# Shaping a helical minibinder against a tyrosine recombinase domain

The target is a Tyr recombinase domain-containing protein from Enterobacterales: MKGISQALKSADEVKAVAAELQRNAKSNLFYCLWVFMYESGLRISDVLKLRYEDVEGQSHLKVKQEKTGNVVRPKVTASMLSVVAQRKAEQAKMPVATDYIFSAATLRSRGNPVTRNTVFAEFGKMGRRAGFSNVGCHTPRKSRGRILFENGVPIEQIAHFLGQTDPRSTMYYIGYGQDVQDDLSDEFSLEW

The starting design is a minibinder of 63 residues: DEQRRKFRAMMKEARDLMELGIFDEAFDLLDYIKDKFPNDKDAQKEAEKLEAELKKKFKKAKQ

Predicted starting complex, target first:
Amino acid sequence: MKGISQALKSADEVKAVAAELQRNAKSNLFYCLWVFMYESGLRISDVLKLRYEDVEGQSHLKVKQEKTGNVVRPKVTASMLSVVAQRKAEQAKMPVATDYIFSAATLRSRGNPVTRNTVFAEFGKMGRRAGFSNVGCHTPRKSRGRILFENGVPIEQIAHFLGQTDPRSTMYYIGYGQDVQDDLSDEFSLEW
Amino acid sequence: DEQRRKFRAMMKEARDLMELGIFDEAFDLLDYIKDKFPNDKDAQKEAEKLEAELKKKFKKAKQ
């Protein structure tokens, strides 16, 4: 029943995981990936293939989602540019030249992006250190949608932002569960 | 053994989501399954097969 990756409910929770990804890390790769995925709301498969030219000098990303073929155009936020710049500075010190933002740029990497397996392991580990179980590769994306929901954004607009076509899918995706139902039951409950 | 029961439960949920037309969560649940069982070749093959089925059903529904 509880085997699905977790959506975090607040900025503080998202930042707590980011802090663990940054703490004592030799590389800023996973921290920057977490931030970029949260800000953009993109799936990891679409983020890992991004090159610097896809972001630098652009007002918006243009992403055809690998899973669905839907096109999304997230605004390039200041935070996205910040972490892209941090990646570029770190890669300048590495032995392998690469156009991929999220490559370790080590000899072992051969300039390719980090693998999903590596990201899943690191996000899961640091999520547990921050106090959260089942943090996975799409926790940043799910958290983006959940936090928009918690701040009163209509589910249809969240679906549009995430490039999803069905609001039911979006409700499942952001962790619409008993706690959200319970909150709604209390909201505008009347005295009779 | 417990892992195998968890795998089966998640695969059933992914299929249920697909049959209900809740495609975005089905895609992400299949990715999560593949991430959770990275060294299980049979699990990878089963998840990939269901994902292929899902893509076909999504494409048909989009038409």

The site combines the target's N-terminal loop around G3, a basic region including R43, K67, R116 and K142, and helical surfaces bearing F120, S169, Y172 and Y173. The binder faces it mainly with helix 2, which is rich in acidic side chains. Helices 1 and 3 add contacts on either side.

All structures and effects on binding here are computed, not measured, and reflect how a structure prediction model rates the interface. Each trial is compared with the running best, initially the starting design.

## Trial 1: D35W

What happens when D35W puts a large aromatic ring on binder helix 2? Predicted binding is weaker, and the change is dropped.

The aspartate forms a salt bridge with target R116 and touches F120. Tryptophan keeps the F120 contact and hydrogen-bonds to the backbone of N117, but cannot pair with the arginine's charge. Binder D28 also loses its salt bridge to target R43. The ring's new contacts apparently do not repay these losses.

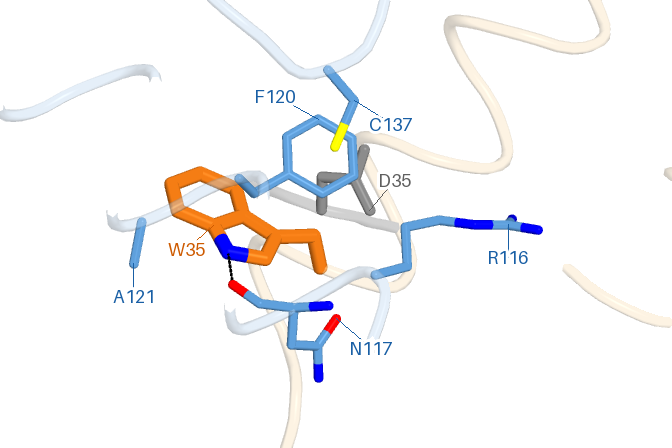
D35W beside target R116, N117 and F120, with the old side chain in gray, the new one in orange and target residues in blue. Here and below, any dashes link polar atoms that lie close in one sampled model; the text follows the consensus of the predictions, so the two can differ.

## Trial 2: D24Y/D31Q

How does the binder fare when D24Y/D31Q replaces two acids in helix 2 with neutral residues? It is a far poorer predicted binder, and neither change is kept.

In the running best, D24 pairs with target R43 and hydrogen-bonds to S169, while D31 pairs with K67 and R116. The variant cannot be placed reliably on the target. Lost charge pairing and the bulk of tyrosine are both plausible causes, and this trial cannot separate them.

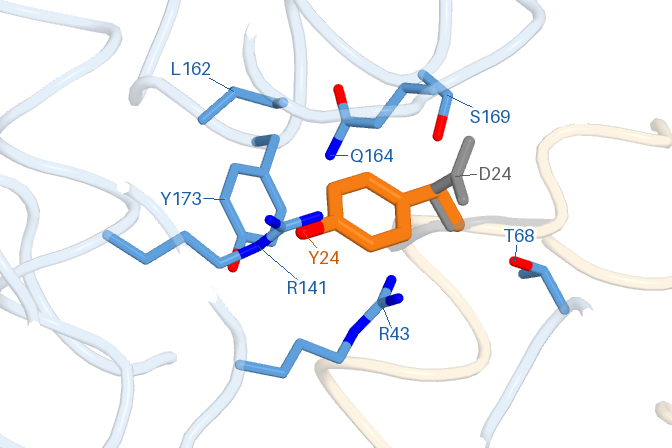
D24Y, laid onto the earlier design's pose, near target R43, Q164, S169 and Y173.

## Trial 3: I22V/F58M

What follows from I22V/F58M, which alters hydrophobic residues in the binder's first loop and helix 3? Predicted binding is about the same, so the starting design stays.

Isoleucine 22 rests against target R168, S169 and Y172, whereas the shorter valine reaches only S169. Methionine 58 meets target T68 as phenylalanine did. Both positions seem to have some latitude for other nonpolar side chains.

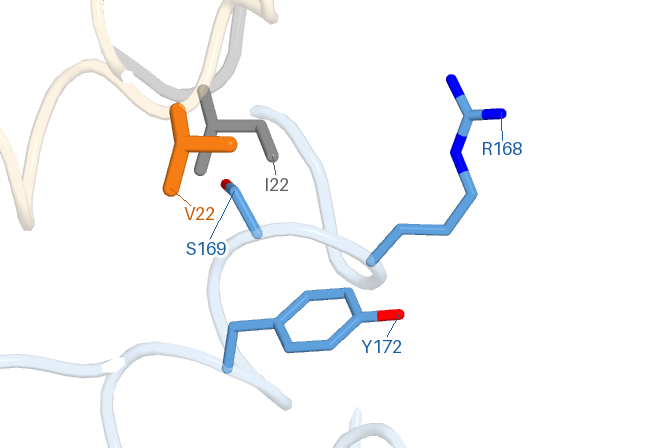
I22V beside target R168, S169 and Y172.

## Trial 4: I22V/D24E/E25N

What about I22V/D24E/E25N, which reworks that loop and the start of helix 2? The set is predicted to be tolerated, without displacing the running best.

Valine 22 only grazes target S169. Glutamate 24 keeps the contact with Q164 but loses those with R43 and S169, and asparagine 25 gives up the salt bridge to K142. Binder D28 switches from target R43 to K142, so neighboring acids may partly cover for one another.

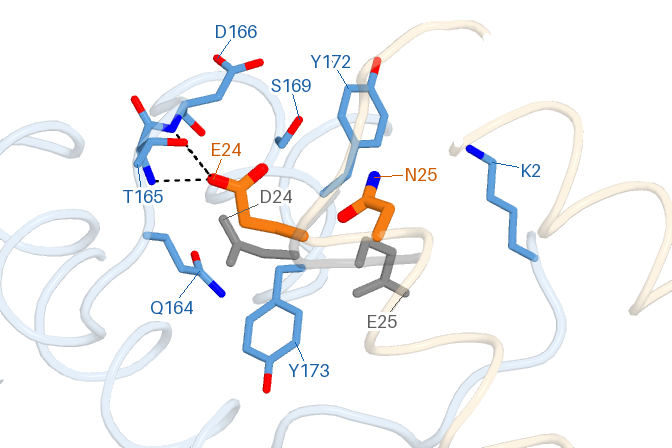
D24E and E25N near target Q164, S169, Y172 and Y173.

## Trial 5: F23Y

Does the hydroxyl that F23Y adds early in helix 2 make a difference? The modelled interface is essentially unchanged, and phenylalanine stays.

Either ring makes only a glancing contact with target S169. The hydroxyl finds no partner on the target, which probably explains its lack of effect.

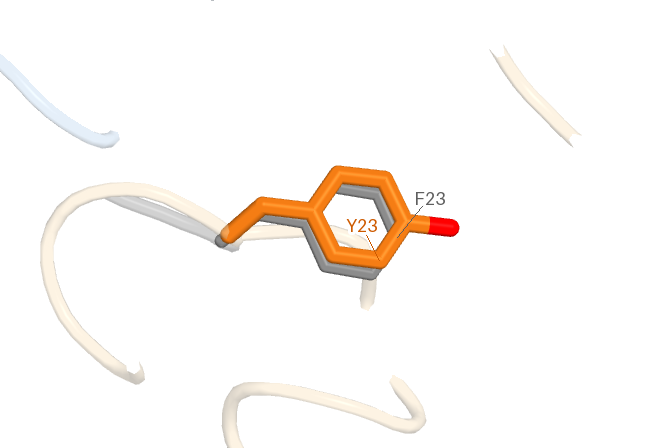
F23Y, with no target residue close enough to be drawn.

## Trial 6: L17N

What does L17N, a nonpolar-to-polar change in helix 1, do? Predicted binding holds roughly level, and the change is not adopted.

Leucine lies against target Y172, while asparagine has no consistent contact with the target. Far away, binder K62 gains a hydrogen bond to target N70. The leucine contact appears dispensable in this design.

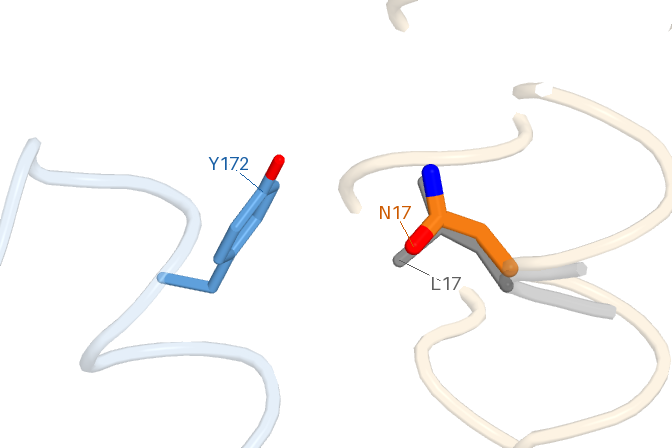
L17N beside target Y172.

## Trial 7: L20V/D28F/K36R

How does L20V/D28F/K36R, spread over helices 1 and 2, turn out? It is predicted to be severely damaging and is discarded.

No dependable arrangement of the complex emerges. Beforehand, binder L20 makes a backbone hydrogen bond to target R168, and K36 just brushes F120. D28 is more deeply engaged, pairing with R43, touching H138 and hydrogen-bonding to Y173. Phenylalanine offers neither charge nor hydrogen bonding, making D28F the likeliest cause, though it is not tested alone.

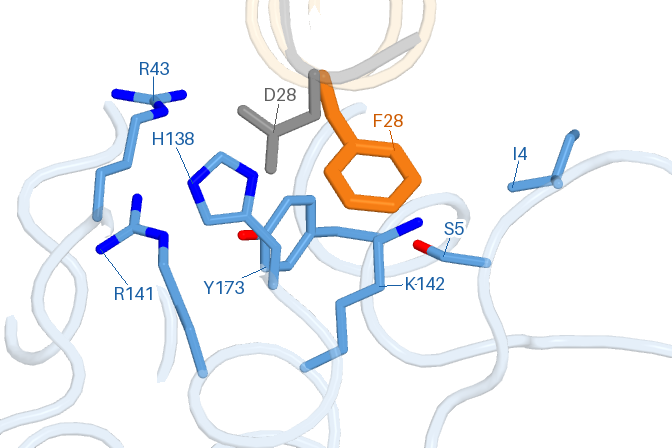
D28F, laid onto the earlier design's pose, among target R43, H138, K142 and Y173.

## Trial 8: F23W/D28W/D35A

What comes of F23W/D28W/D35A, all within helix 2? Predicted binding is much weaker, and the starting design remains the running best.

Again the binder's position is too uncertain for new contacts to be read. The changes remove the acids that pair with target R43 and R116, and enlarge the peripheral ring at 23. Both variants with an aromatic residue at 28 fare badly, suggesting that its polar surroundings suit a small acid, although each carries other changes.

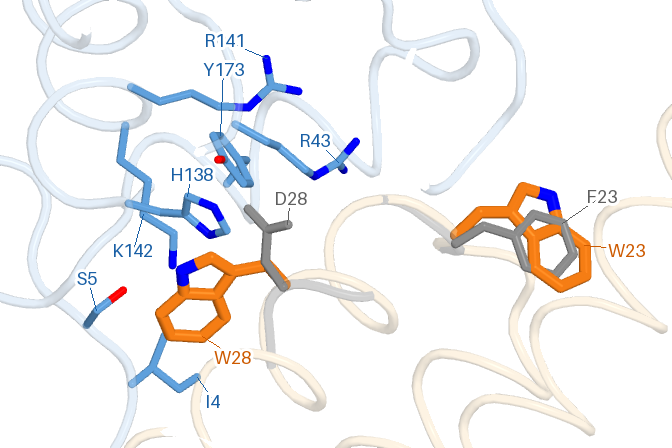
D28W and F23W, laid onto the earlier design's pose, with target R43, H138, K142 and Y173.

## Trial 9: L29F/Y32R

What is the effect of L29F/Y32R in the middle of helix 2? The pair is predicted to be tolerated but brings no gain, so it is left behind.

Leucine 29 lightly touches target I4, and phenylalanine makes no lasting contact. Tyrosine 32 lies across G3, I4, S5 and F120 and hydrogen-bonds to the G3 backbone, while arginine meets only Q6. Binder D28 gains a salt bridge to target K142, which may offset some of the loss.

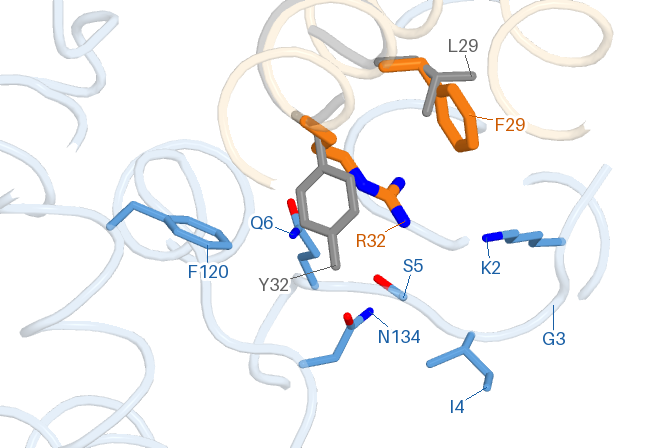
Y32R and L29F near target G3, I4, S5, Q6 and F120.

## Trial 10: L20V/F58I

How do the β-branched side chains of L20V/F58I behave in helices 1 and 3? The modelled interface deteriorates, and both changes are dropped.

The binder shifts on the target. The backbone hydrogen bond from position 20 moves from target R168 to S169, and binder L17 and D24 lose contact with Y172 and Q164, respectively. Isoleucine 58 still touches T68. Branching near the backbone tends to suit helices less well and might underlie the shift, but neither change is isolated.

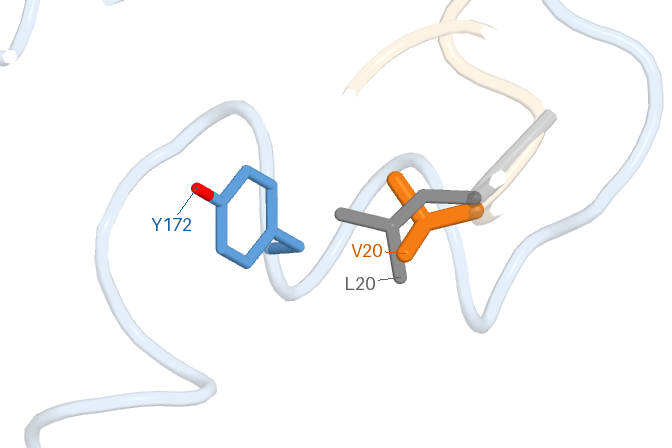
L20V near target Y172, with the old binder laid onto the new pose.

## Trial 11: Y32D

What if Y32D alone trades the ring in helix 2 for a small acid? Predicted binding is much as before, and the running best stands.

Aspartate retains only the contact with target I4, while binder D35 settles against R116 and K62 hydrogen-bonds to N70. Together with trial 9, this suggests that the tyrosine contributes less than its broad footprint implies.

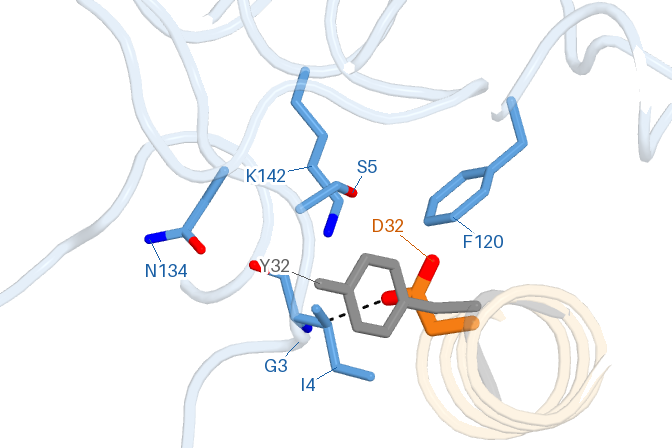
Y32D beside target G3, I4, S5 and F120.

## Trial 12: E13K/Y32D/D35N

And when that change comes as part of E13K/Y32D/D35N? The result is a better predicted binder, which becomes the running best.

In helix 1, residue 13 stays marginal, grazing target I4 as glutamate and M1, K2 and Y172 as lysine. Aspartate 32 now touches F120. Asparagine 35 gives up the salt bridge but lies against R116, N117 and F120, and binder P38 also reaches N117.

Since Y32D alone is neutral, the gain presumably needs one or both of its companions. Position 35 evidently can do without a charge here, so tryptophan's problem in trial 1 may be its bulk.

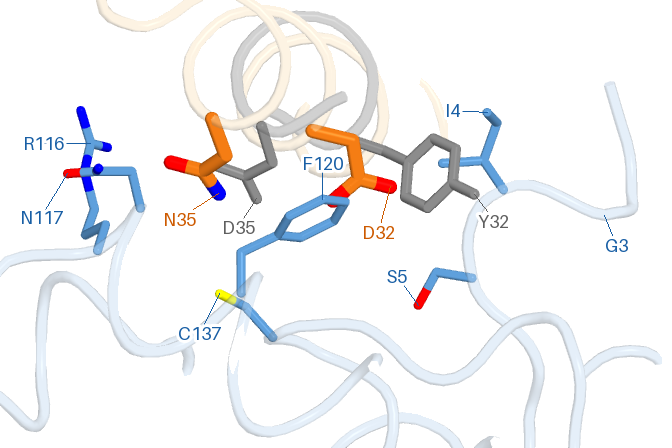
Y32D and D35N near target I4, R116, N117 and F120.

## Trial 13: D24A/K34R

What does D24A/K34R do to helix 2 of this new design? It is predicted to weaken binding and is not carried forward.

Alanine 24 still touches target Q164 and Y173 and keeps a backbone hydrogen bond to S169, but loses the aspartate's links to R43. Arginine 34, like lysine, sits near the positive charges of target K67 and R116. Losing the polar side chain at 24 is the likelier cause, although arginine could contribute.

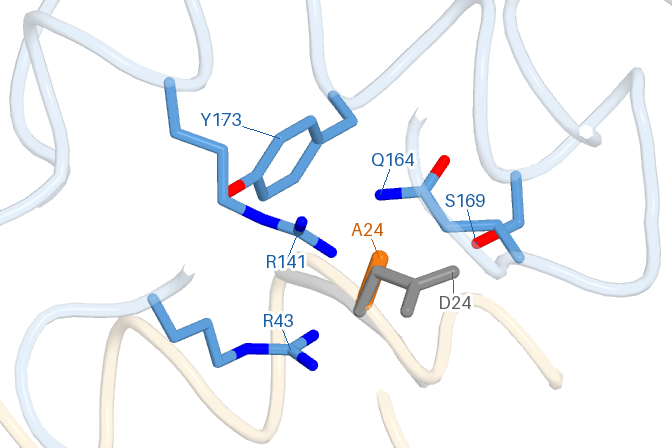
D24A among target R43, Q164, S169 and Y173.

## Trial 14: I22S

How does the binder's first loop take the small polar residue of I22S? Predicted binding is weaker, so isoleucine stays.

Isoleucine leans on target Y172, whereas serine only skims S169. Binder L20 also loses its hydrogen bond to R168, and E25 its salt bridge to K142. Valine gives up Y172 too, yet is tolerated in earlier combinations, so nonpolar bulk may matter chiefly for holding the loop in shape.

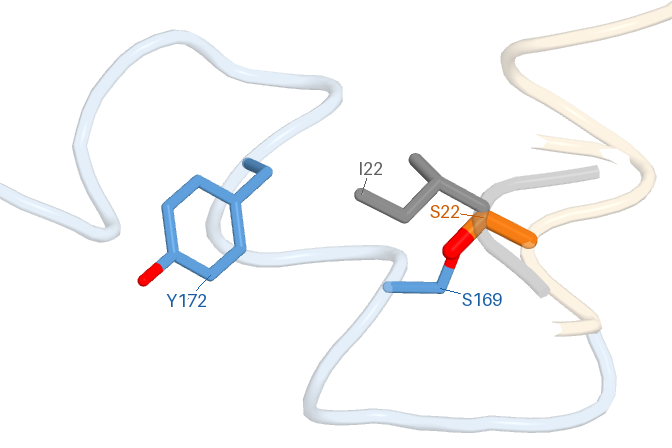
I22S beside target S169 and Y172.

## Trial 15: K36L

What happens when K36L removes a charge near the end of helix 2? The modelled interface improves greatly, and this variant becomes the running best.

Lysine hardly reaches target F120, but leucine sits against the ring. Binder D32 gains hydrogen bonds to target S5 and D28 contacts K142, while N35 loses touch with N117. This single change earns the credit, probably because a nonpolar side chain suits the aromatic surface and helps seat the helix.

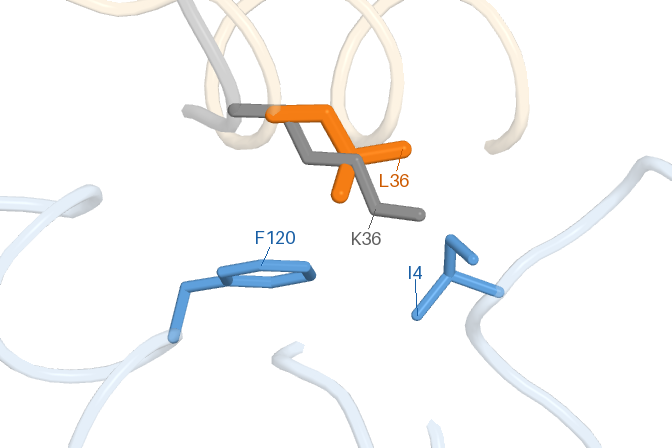
K36L beside target I4 and F120.

## Trial 16: L20M/F58Y

How does L20M/F58Y play out in the two flanking helices? It is predicted to strengthen binding, and both changes are carried forward.

Tyrosine 58 preserves the contact with target T68 and adds hydrogen bonds to N70 and T165. Methionine 20 loses the backbone link to R168 and has no regular target contact, and binder D24 loses its salt bridge to R43. The new hydroxyl is the most plausible source of the gain, though F58Y is not tested alone.

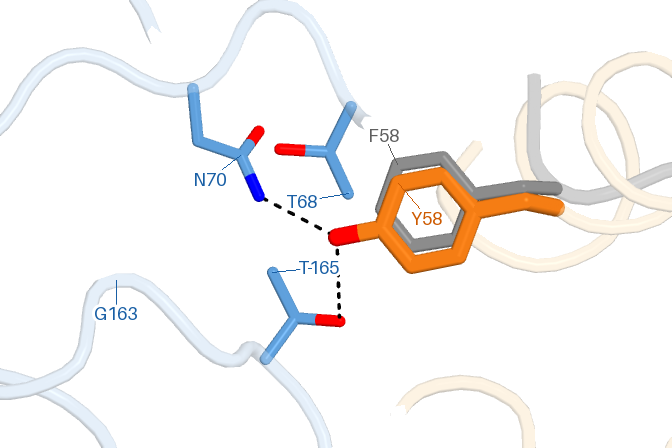
F58Y among target T68, N70 and T165.

## What this target wants from a binder

The best design overall carries E13K/L20M/Y32D/D35N/K36L/F58Y and is a far better predicted binder than the start, with a confidently modelled interface.

Its sequence is: DEQRRKFRAMMKKARDLMEMGIFDEAFDLLDDIKNLFPNDKDAQKEAEKLEAELKKKYKKAKQ

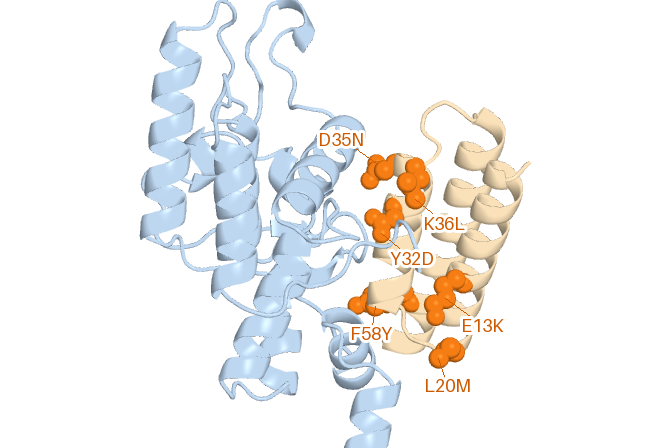
The whole final complex, with the target pale blue, the binder pale orange and side chains that differ from the start as orange spheres.

The predictions favor an acidic helix 2 laid across the target's basic region. Binder D28 pairs with target R43 and K142, D31 with K67 and R116, and E25 with K142. Position 24 seems to suit an acid near R43, Q164 and S169, even without a persistent salt bridge.

Around that core, they favor leucine at 36 against target F120, the clearest gain from a single change, and a nonpolar residue at 22. Small polar residues at 32 and 35, and tyrosine at 58 beside target T68, N70 and T165, belong to favorable combinations. Positions 17 and 23 accept the replacements tried.

The predictions argue against tryptophan at 35 and serine at 22. With less certainty, because these changes come in groups, they also disfavor aromatic residues at 24 or 28, alanine at 24, valine at 20, isoleucine at 58 and removing several acids from helix 2's core at once.